# Editing a nanobody against a Bacillota protein

Our target was a dinitrogenase iron-molybdenum cofactor biosynthesis domain-containing protein from Bacillota.

Target sequence: MKICVSSTGNSIEGSVDGRFGRCRYFCIIDDASGEVSVVENRGCLSPGGAGVAAAQQVVDEGIDCLITGNLGPNAMEILNAAGVKTYSAPGLGIGKAVDMLKSGQLEQITSPVSHHFGMRHGGGGQG

Starting nanobody, numbered sequentially along its chain: EVQLVESGGGLVQAGGSLRLSCVASGINVRSNALAWYRQPPGNERDWVATILLELELYADSVKGRFTVSRDNAKNTLYLQMNSLEPEDTATYYCWDFDNKIWGQGTLVTVSS

The predicted pose of the binder on its target:
């Protein structure tokens, strides 16, 4: 199983970056072969469509599971169409996030996290 | 420059234990993704264990017998090998995923 994590650091040192399209790096872990790589998110330098470019890169890498935080609707559409399962764990350490994914403890992202709350919704948020 | 130097290999009886060390220079073992691989005589290198921050991954053939760890103060990666079997005979290498550098290897021979 190939797991991709959007990272806040310039290597494996950081935590899960909540910004999928604008994170600087992806940490890719294959839990069957033990292979670990850190690649630049080519989309973060894109003048527009960073989330789309990042999603295409994730698909091209053959990722089974993505751990991130915020997914835009276009990125999510690409990832869903390619069968990439997406999970939310912003701010967790990368190793902990992967461990929680493998034990079924992460929440799967089923819709884009951003929606039109331009009108104030009063009180209690849902995560 | 990055260097990895393995040590601690040798001859050991089946059922015995051995601890391998990989002393690193030019990197920080705390923050790099590091692994142990082994090459049995006449075979390809096989993955053994990976350590990445809090995460430890093990090949199925060594789970429960081998433990990867590190000592950040000594900038050293370890592999504790318990309940050794003749099939564990190999040259053991440490690997740095970030810099794509191998160590020189240390030979482990497990006799029956």
């Amino acid at each position: 199983m190939k797991i991709c994590v959007s990272s806040t650091g310039n290597s494996i040192e950081g935590s899960v970056d909540g910004r999928f399209g604008r994170c600087r790096y992806f940490c890719i872990i294959d839990d069957a072969s033990g292979e670990v790589s850190v690649v630049e998110n080519r989309g973060c330098l894109s003048p527009g469509g960073a989330g789309v470019a990042a999603a295409q890169q994730v698909v091209d890498e053959g990722i089974d599971c993505l751990i991130t935080g915020n997914l835009g609707p276009n990125a999510m559409e690409i990832l869903n169409a390619a069968g990439v399962k997406t999970y939310s764990a912003p701010g967790l350490g990368i190793g902990k996030a992967v461990d929680m994914l493998k034990s079924g403890q992460l929440e799967q992202i089923t819709s884009p996290v951003s929606h039109h709350f331009g009108m104030r919704h009063g009180g209690g948020g849902q995560g | 420059e990055v260097q990895l130097v393995e040590s601690g290999g040798g001859l050991v009886q089946a059922g015995g234990s051995l601890r391998l060390s990989c002393v690193a220079s030019g990197i920080n073992v705390r923050s790099n993704a590091l692994a142990w691989y082994r090459q049995p005589p006449g075979n390809e290198r096989d993955w053994v264990a990976t350590i990445l921050l809090e995460l430890e991954l093990y090949a199925d053939s060594v789970k429960g017998r081998f433990t990867v760890s590190r000592d950040n103060a000594k900038n050293t990666l370890y592999l504790q090998m318990n309940s050794l079997e003749p099939e564990d005979t190999a040259t053991y290498y440490c690997w740095d995923f970030d810099n794509k550098i191998w160590g020189q290897g240390t030979l482990v021979t497990v006799s029956s």

No experimental measurements were used, so every structure and binding effect here is a computational prediction.

## CDR3 position 97 and the other loops

We began with F to L at position 97 of the binder: probably a far worse binder than the parent, our name for the best design so far. In CDR3, F97 had rested against G34, E35 and V36 on a target strand. With leucine, no reliable binding arrangement emerged. Both residues are hydrophobic, so the broad, flat ring may have offered something leucine could not.

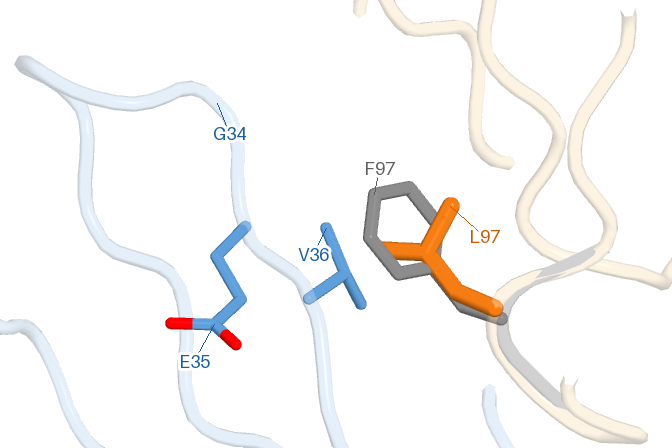
F to L at binder position 97, overlaid on the parent's pose near target G34, E35 and V36, with the old side chain gray, the new one orange and target residues blue. Only one of the repeated predictions is pictured each time, with dashes for its possible hydrogen bonds; only those that persist from model to model count as bonds in the text.

The next mutant combined E to G at position 54, L to Y at 57 and F to N at 97, and its predicted interaction lost a great deal of strength. In the parent's CDR2, E54 had hydrogen-bonded to the backbone of target K96, and L57 had touched target D31. The mutant could not be placed with confidence, and we could not separate those changes from the loss of the ring at 97.

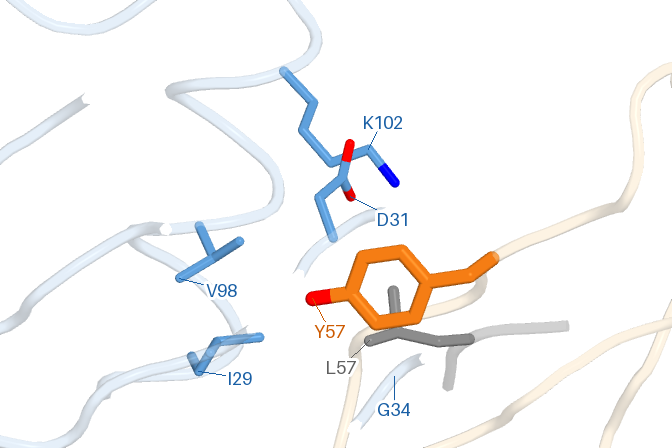
L to Y at binder position 57, with target I29, D31, G34, V98 and K102.

With R to L at position 30, S to G at 31 and F to P at 97, binding probably deteriorated sharply. In CDR1, R30 had only grazed target E13, while S31 had sat against it. Glycine loosens a backbone and proline constrains it, so either loop might have changed shape, but the uncertain complex singled out no edit.

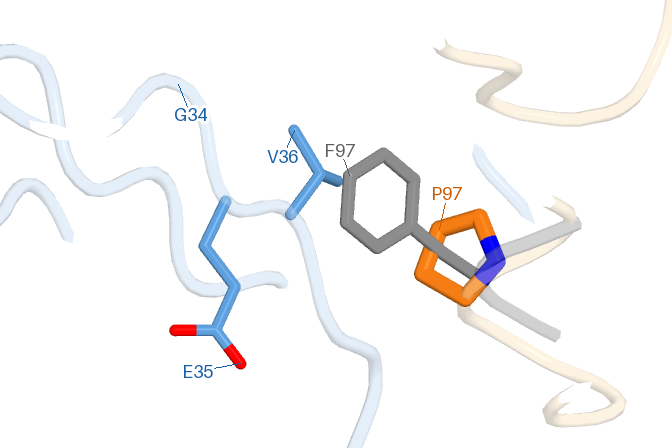
F to P at binder position 97, with target G34, E35 and V36.

Were the binder to take on A to W at position 33, L to F at 53 and E to L at 54, the predicted result would be a large loss of binding. Binder A33 had touched target V36, and L53 had touched target I12 and E13. These edits added bulk at both places and removed the carboxylate that had bonded to target K96. Crowding was plausible, though no dependable model showed it.

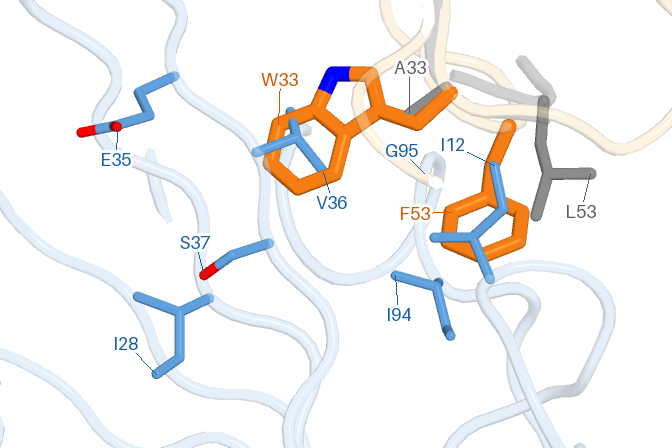
A to W at binder position 33 and L to F at 53, overlaid on the parent's pose near target I12, V36, I94 and G95.

## CDR1 and positions 55 to 57 of CDR2

Relative to the parent, S to A at position 31 strengthened the modelled association. Alanine sat against target E13 just as serine had, while binder L55 lost its contact with target I29. The contacts did not explain the gain; perhaps this spot suited a small side chain with no hydroxyl to satisfy. This mutant became the parent.

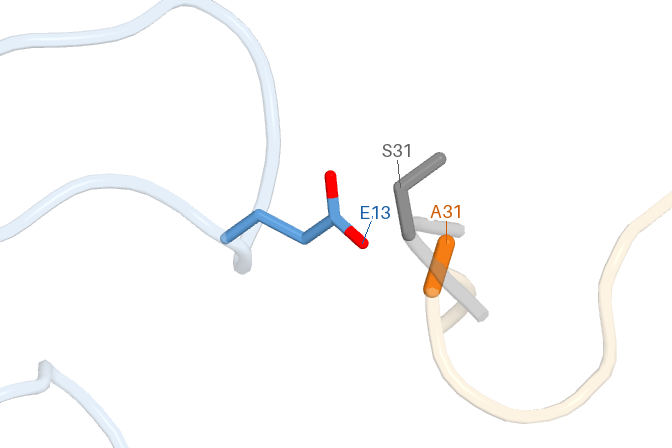
S to A at binder position 31, with target E13.

Applied together, N to H at position 32, L to V at 55 and E to I at 56 were predicted to be highly detrimental. Binder N32 had merely brushed target I12, and E56 had no lasting contact, but L55 had lain along G95, V98 and D99 of a target helix. A shorter valine might have fallen short of that helix. With no trustworthy complex, however, all the edits remained suspects.

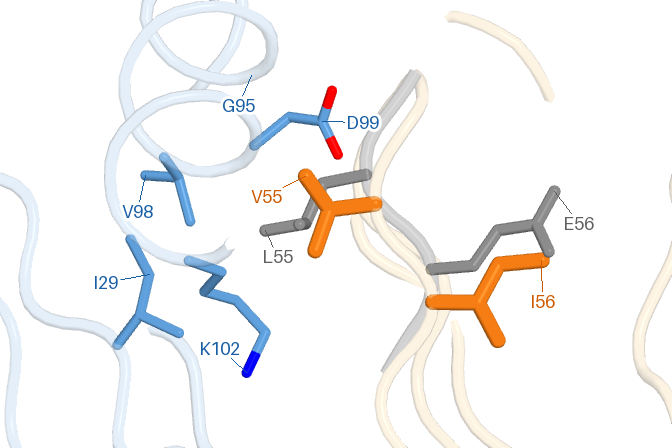
L to V at binder position 55 and E to I at 56, with target G95, V98, D99 and K102.

Then came A to K at position 31: probably a much worse binder. Since A31 had touched target E13, you might have expected lysine to form a salt bridge. Instead, the binder no longer settled convincingly on the target. Serine and alanine had both fitted here, suggesting that size mattered more than complementary charge.

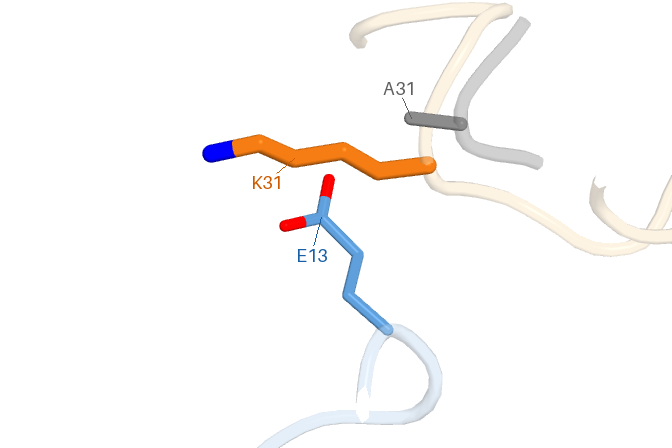
A to K at binder position 31, with target E13.

The interaction made by the mutant with L to G at position 55, L to F at 57 and F to I at 97 was predicted to lose much of the parent's strength. Glycine removed the side chain that had met the target helix, and a ring replaced the leucine beside target D31 and K102. Isoleucine took away the ring at target E35 and V36. Any of these could have left the complex as poorly defined as it was.

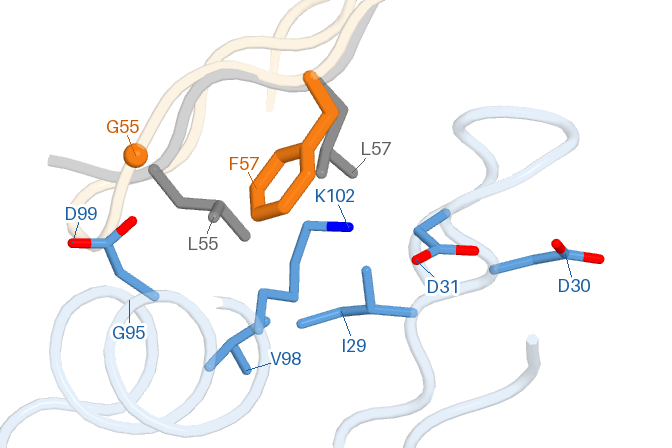
L to G at binder position 55 and L to F at 57, overlaid on the parent's pose near target D31, G95, V98, D99 and K102.

For N to S at position 32, binding probably persisted about unchanged. Asparagine had only skimmed target I12, and serine did the same. Apparently one small polar residue could stand in for another at this marginal contact. We kept the parent, with N32.

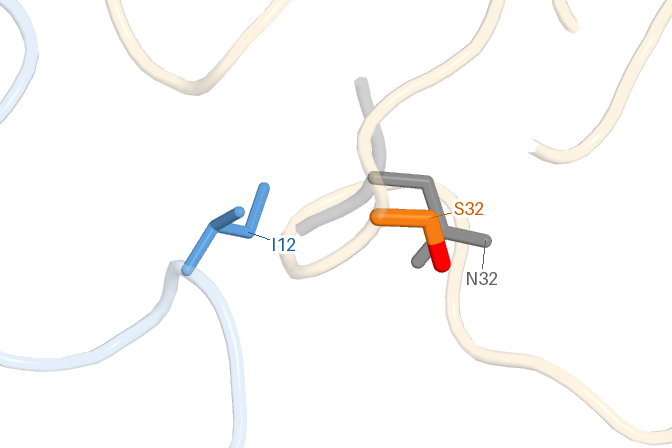
N to S at binder position 32, with target I12.

Had the binder taken on A to Y at position 31, the expected result would have been a severe loss of binding. Alanine's contact with target E13 gave way to an unresolved complex. Tyrosine and lysine differ in chemistry but are both large, which supported the inference that this position had little spare room.

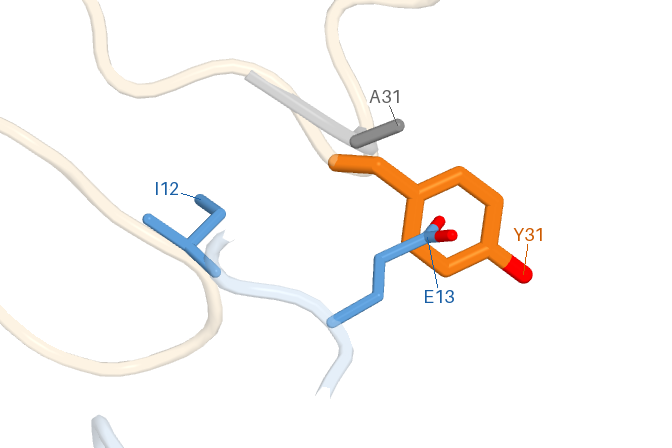
A to Y at binder position 31, overlaid on the parent's pose near target I12 and E13.

Relative to the parent, N to K at position 32 greatly weakened the predicted association, and no credible arrangement was found. The faint contact between N32 and target I12 could hardly explain that. Since serine had been tolerated, lysine's length or charge may have disturbed the loop or its approach to the target.

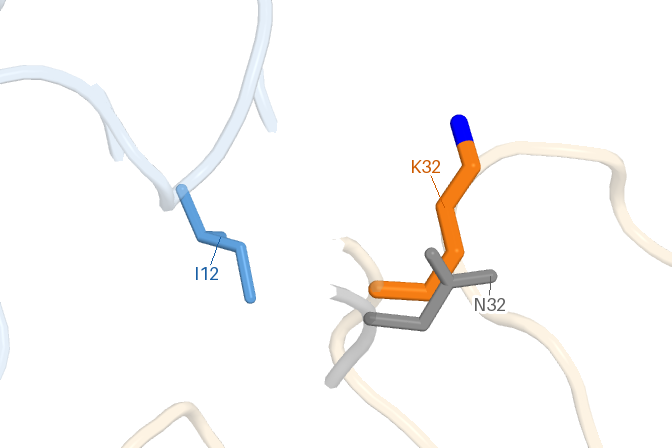
N to K at binder position 32, with target I12.

## CDR2 around positions 52 and 53

Applied to this binder, L to S at position 53 was predicted to be highly beneficial. Leucine had leaned on target I12, whereas serine just brushed target G95. Next door, binder L52 gained a contact with G95 and lost one with target V36. Replacing a hydrophobic side chain with a polar one may have let CDR2 settle toward the start of the target helix. We carried S53 forward.

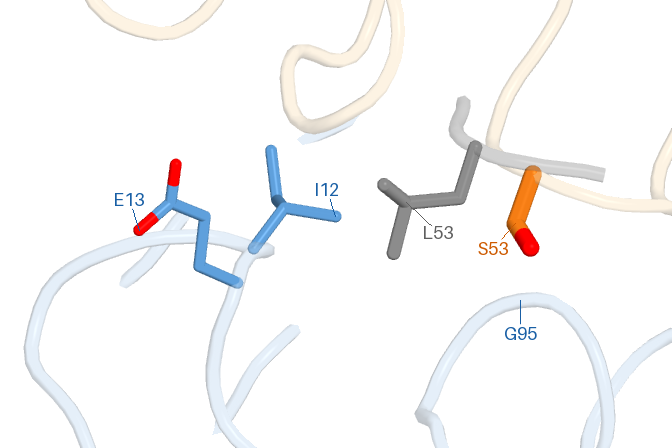
L to S at binder position 53, with target I12, E13 and G95.

Next came L to F at position 52, S to E at 53 and E to T at 56: probably a better binder. F52 kept leucine's contacts with target I12 and G95 and also reached V36 and I94. Where serine had scarcely met the target, E53 lay against G93 and G95 and hydrogen-bonded to the backbone of I94, G95 and K96. A helix's first turn exposes backbone NH groups, natural partners for a carboxylate.

Position 56 still made no steady contact, while binder D98 gained a hydrogen bond to the backbone of target I12. We could not divide the credit among the edits, and all three passed into the new parent.

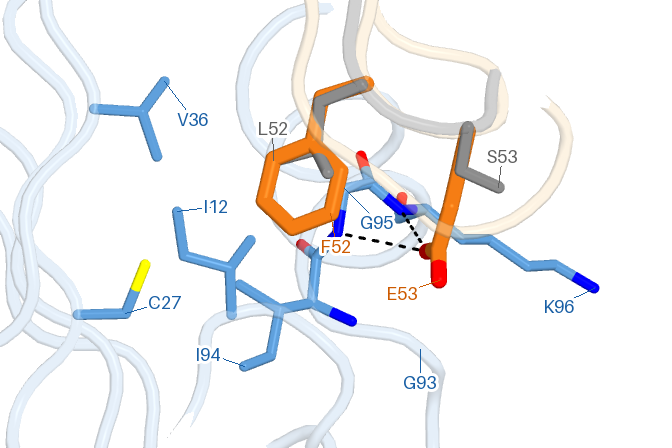
L to F at binder position 52 and S to E at 53, with target I12, V36, G93, I94, G95 and K96.

## The loops around target I12 and V36

The predicted interaction made by the mutant with F to P at position 97 lost heavily against the parent. F97 had covered target E35 and V36, and proline left no convincing complex. We had seen this edit alongside others, but here it was sufficient alone, perhaps because it both removed the aromatic surface and constrained CDR3.

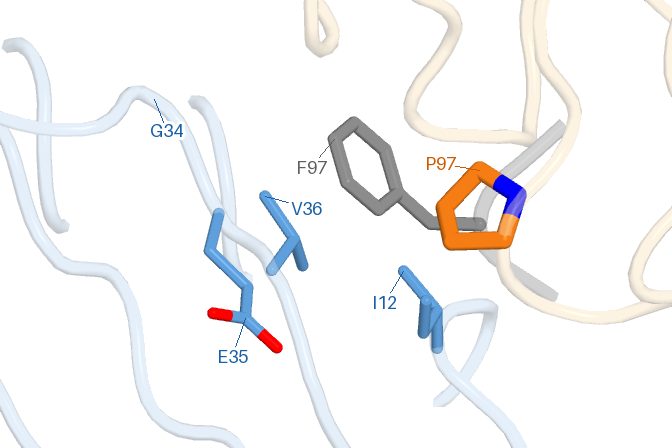
F to P at binder position 97, overlaid on the parent's pose near target I12, G34, E35 and V36.

For F to M at position 52, binding probably deteriorated. Methionine kept the contacts with target I12, I94 and G95 but missed V36, and binder D98 lost its hydrogen bond to the I12 backbone. Leucine had also missed V36 in the previous parent. The rigid ring seemed to span this hydrophobic patch better, and may have steadied the neighbouring contacts.

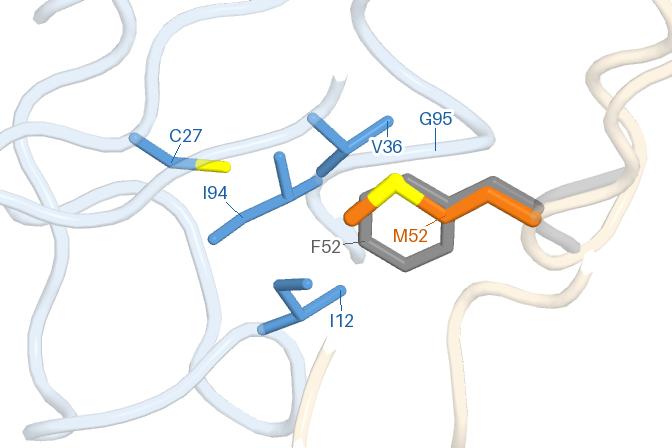
F to M at binder position 52, with target I12, C27, V36, I94 and G95.

Were the binder to take on D to Y at position 98, the computed result would be a large loss of binding. Tyrosine still touched target I12 but lacked aspartate's hydrogen bond to its backbone. Binder A33 and F52 both lost contact with I12, and E54 with target D99, although L55 regained target I29. The bulky ring apparently shifted the interface as well as removing a polar anchor.

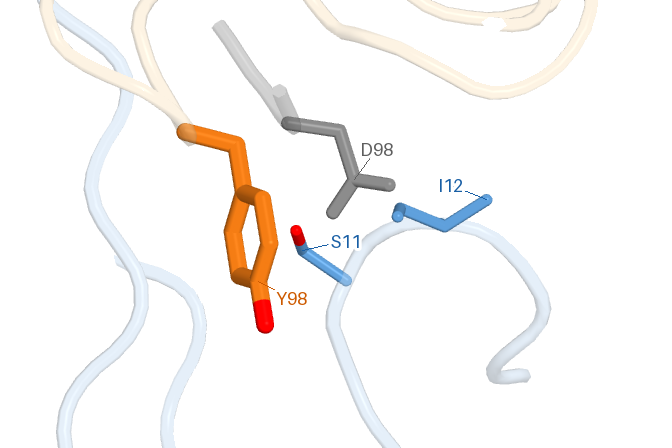
D to Y at binder position 98, with target S11 and I12.

Relative to the parent, N to M at position 32, L to V at 55 and F to Y at 97 sharply weakened the modelled association. In the parent, N32 had grazed target E13, L55 had met the target helix, and F97 had met the target strand. Tyrosine preserved a ring, but with other edits present and the binder's placement uncertain, we could not tell whether its hydroxyl was tolerated.

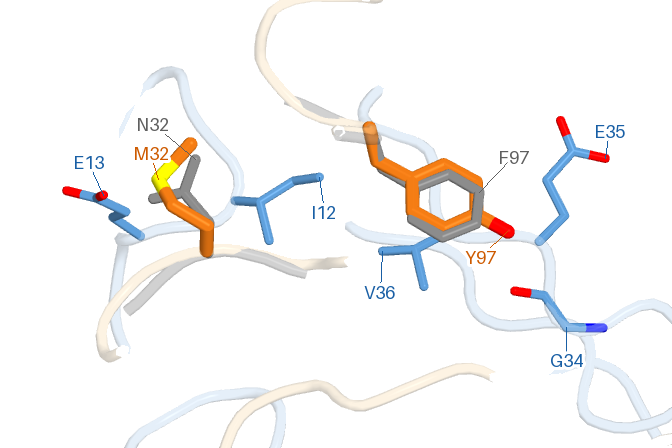
N to M at binder position 32 and F to Y at 97, overlaid on the parent's pose near target I12, E13, G34, E35 and V36.

Applied alone, F to D at position 97 was predicted to be very detrimental. The ring's contacts with target E35 and V36 gave way to an indeterminate complex. Repulsion from E35 may have contributed, but uncharged leucine and proline had also fared badly, so losing the ring was the simpler explanation.

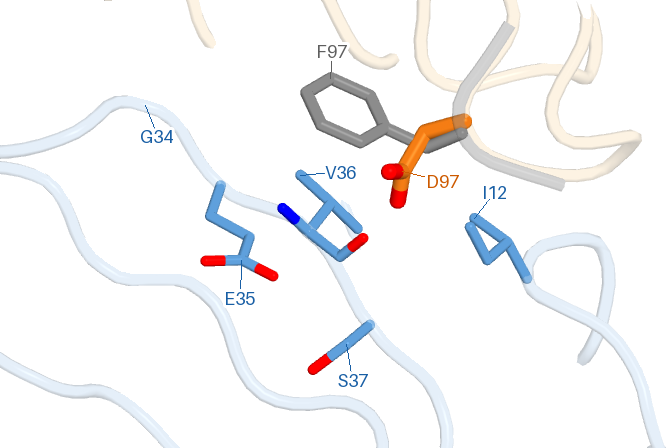
F to D at binder position 97, overlaid on the parent's pose near target I12, G34, E35, V36 and S37.

We also tried F to Y at position 52, L to M at 57 and F to M at 97: probably a far worse binder. These edits added a hydroxyl where F52 had met target I12, V36, I94 and G95, changed the side chain beside target D31 and K102, and removed the ring from E35 and V36. No firm arrangement emerged, and because F97 changed too, the mutant told us little about 52 or 57.

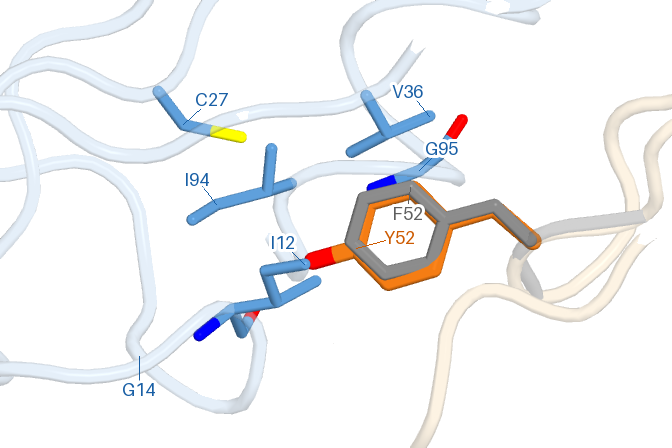
F to Y at binder position 52, overlaid on the parent's pose near target I12, V36, I94 and G95.

## The design and what the target favored

The best design overall carried S to A at position 31, L to F at 52, L to E at 53 and E to T at 56. Its interface was confidently modelled, and it was predicted to bind far better than the starting nanobody.

Its sequence: EVQLVESGGGLVQAGGSLRLSCVASGINVRANALAWYRQPPGNERDWVATIFEELTLYADSVKGRFTVSRDNAKNTLYLQMNSLEPEDTATYYCWDFDNKIWGQGTLVTVSS

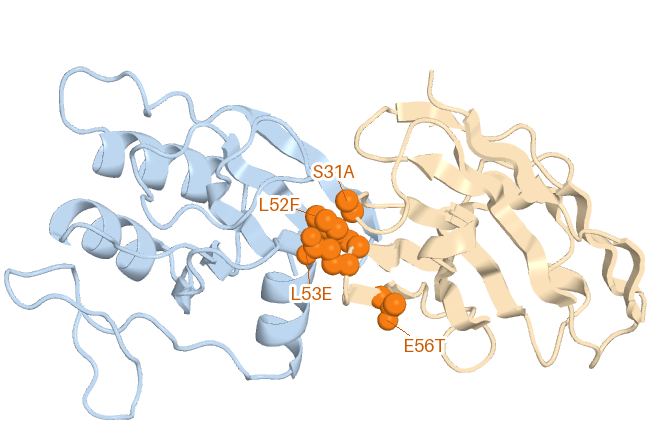
The whole final complex, with the target pale blue, the binder pale orange and side chains that differ from the start as orange spheres.

The predictions favored phenylalanine at binder position 97, against target E35 and V36, and at 52, across target I12, V36, I94 and G95. At 53 they favored a polar residue: serine beat leucine, and the best design's glutamate bonded to the backbone at the start of the target helix. At 98, aspartate provided a hydrogen bond to the backbone of target I12. CDR1 appeared to need small residues, with alanine at 31 and asparagine or serine at 32.

Other binder residues supported the interface but were never edited alone, so their requirements remained open. A33 met target I12 and V36, framework W47 covered target A32, S33 and G34, and T50 bonded to the G34 backbone. E54 and L55 lay along the target helix, and L57 touched target D31 and K102.

The predictions argued against replacing F97, against methionine at 52 and tyrosine at 98, and against large side chains at 31 or lysine at 32, even with an acidic target residue nearby.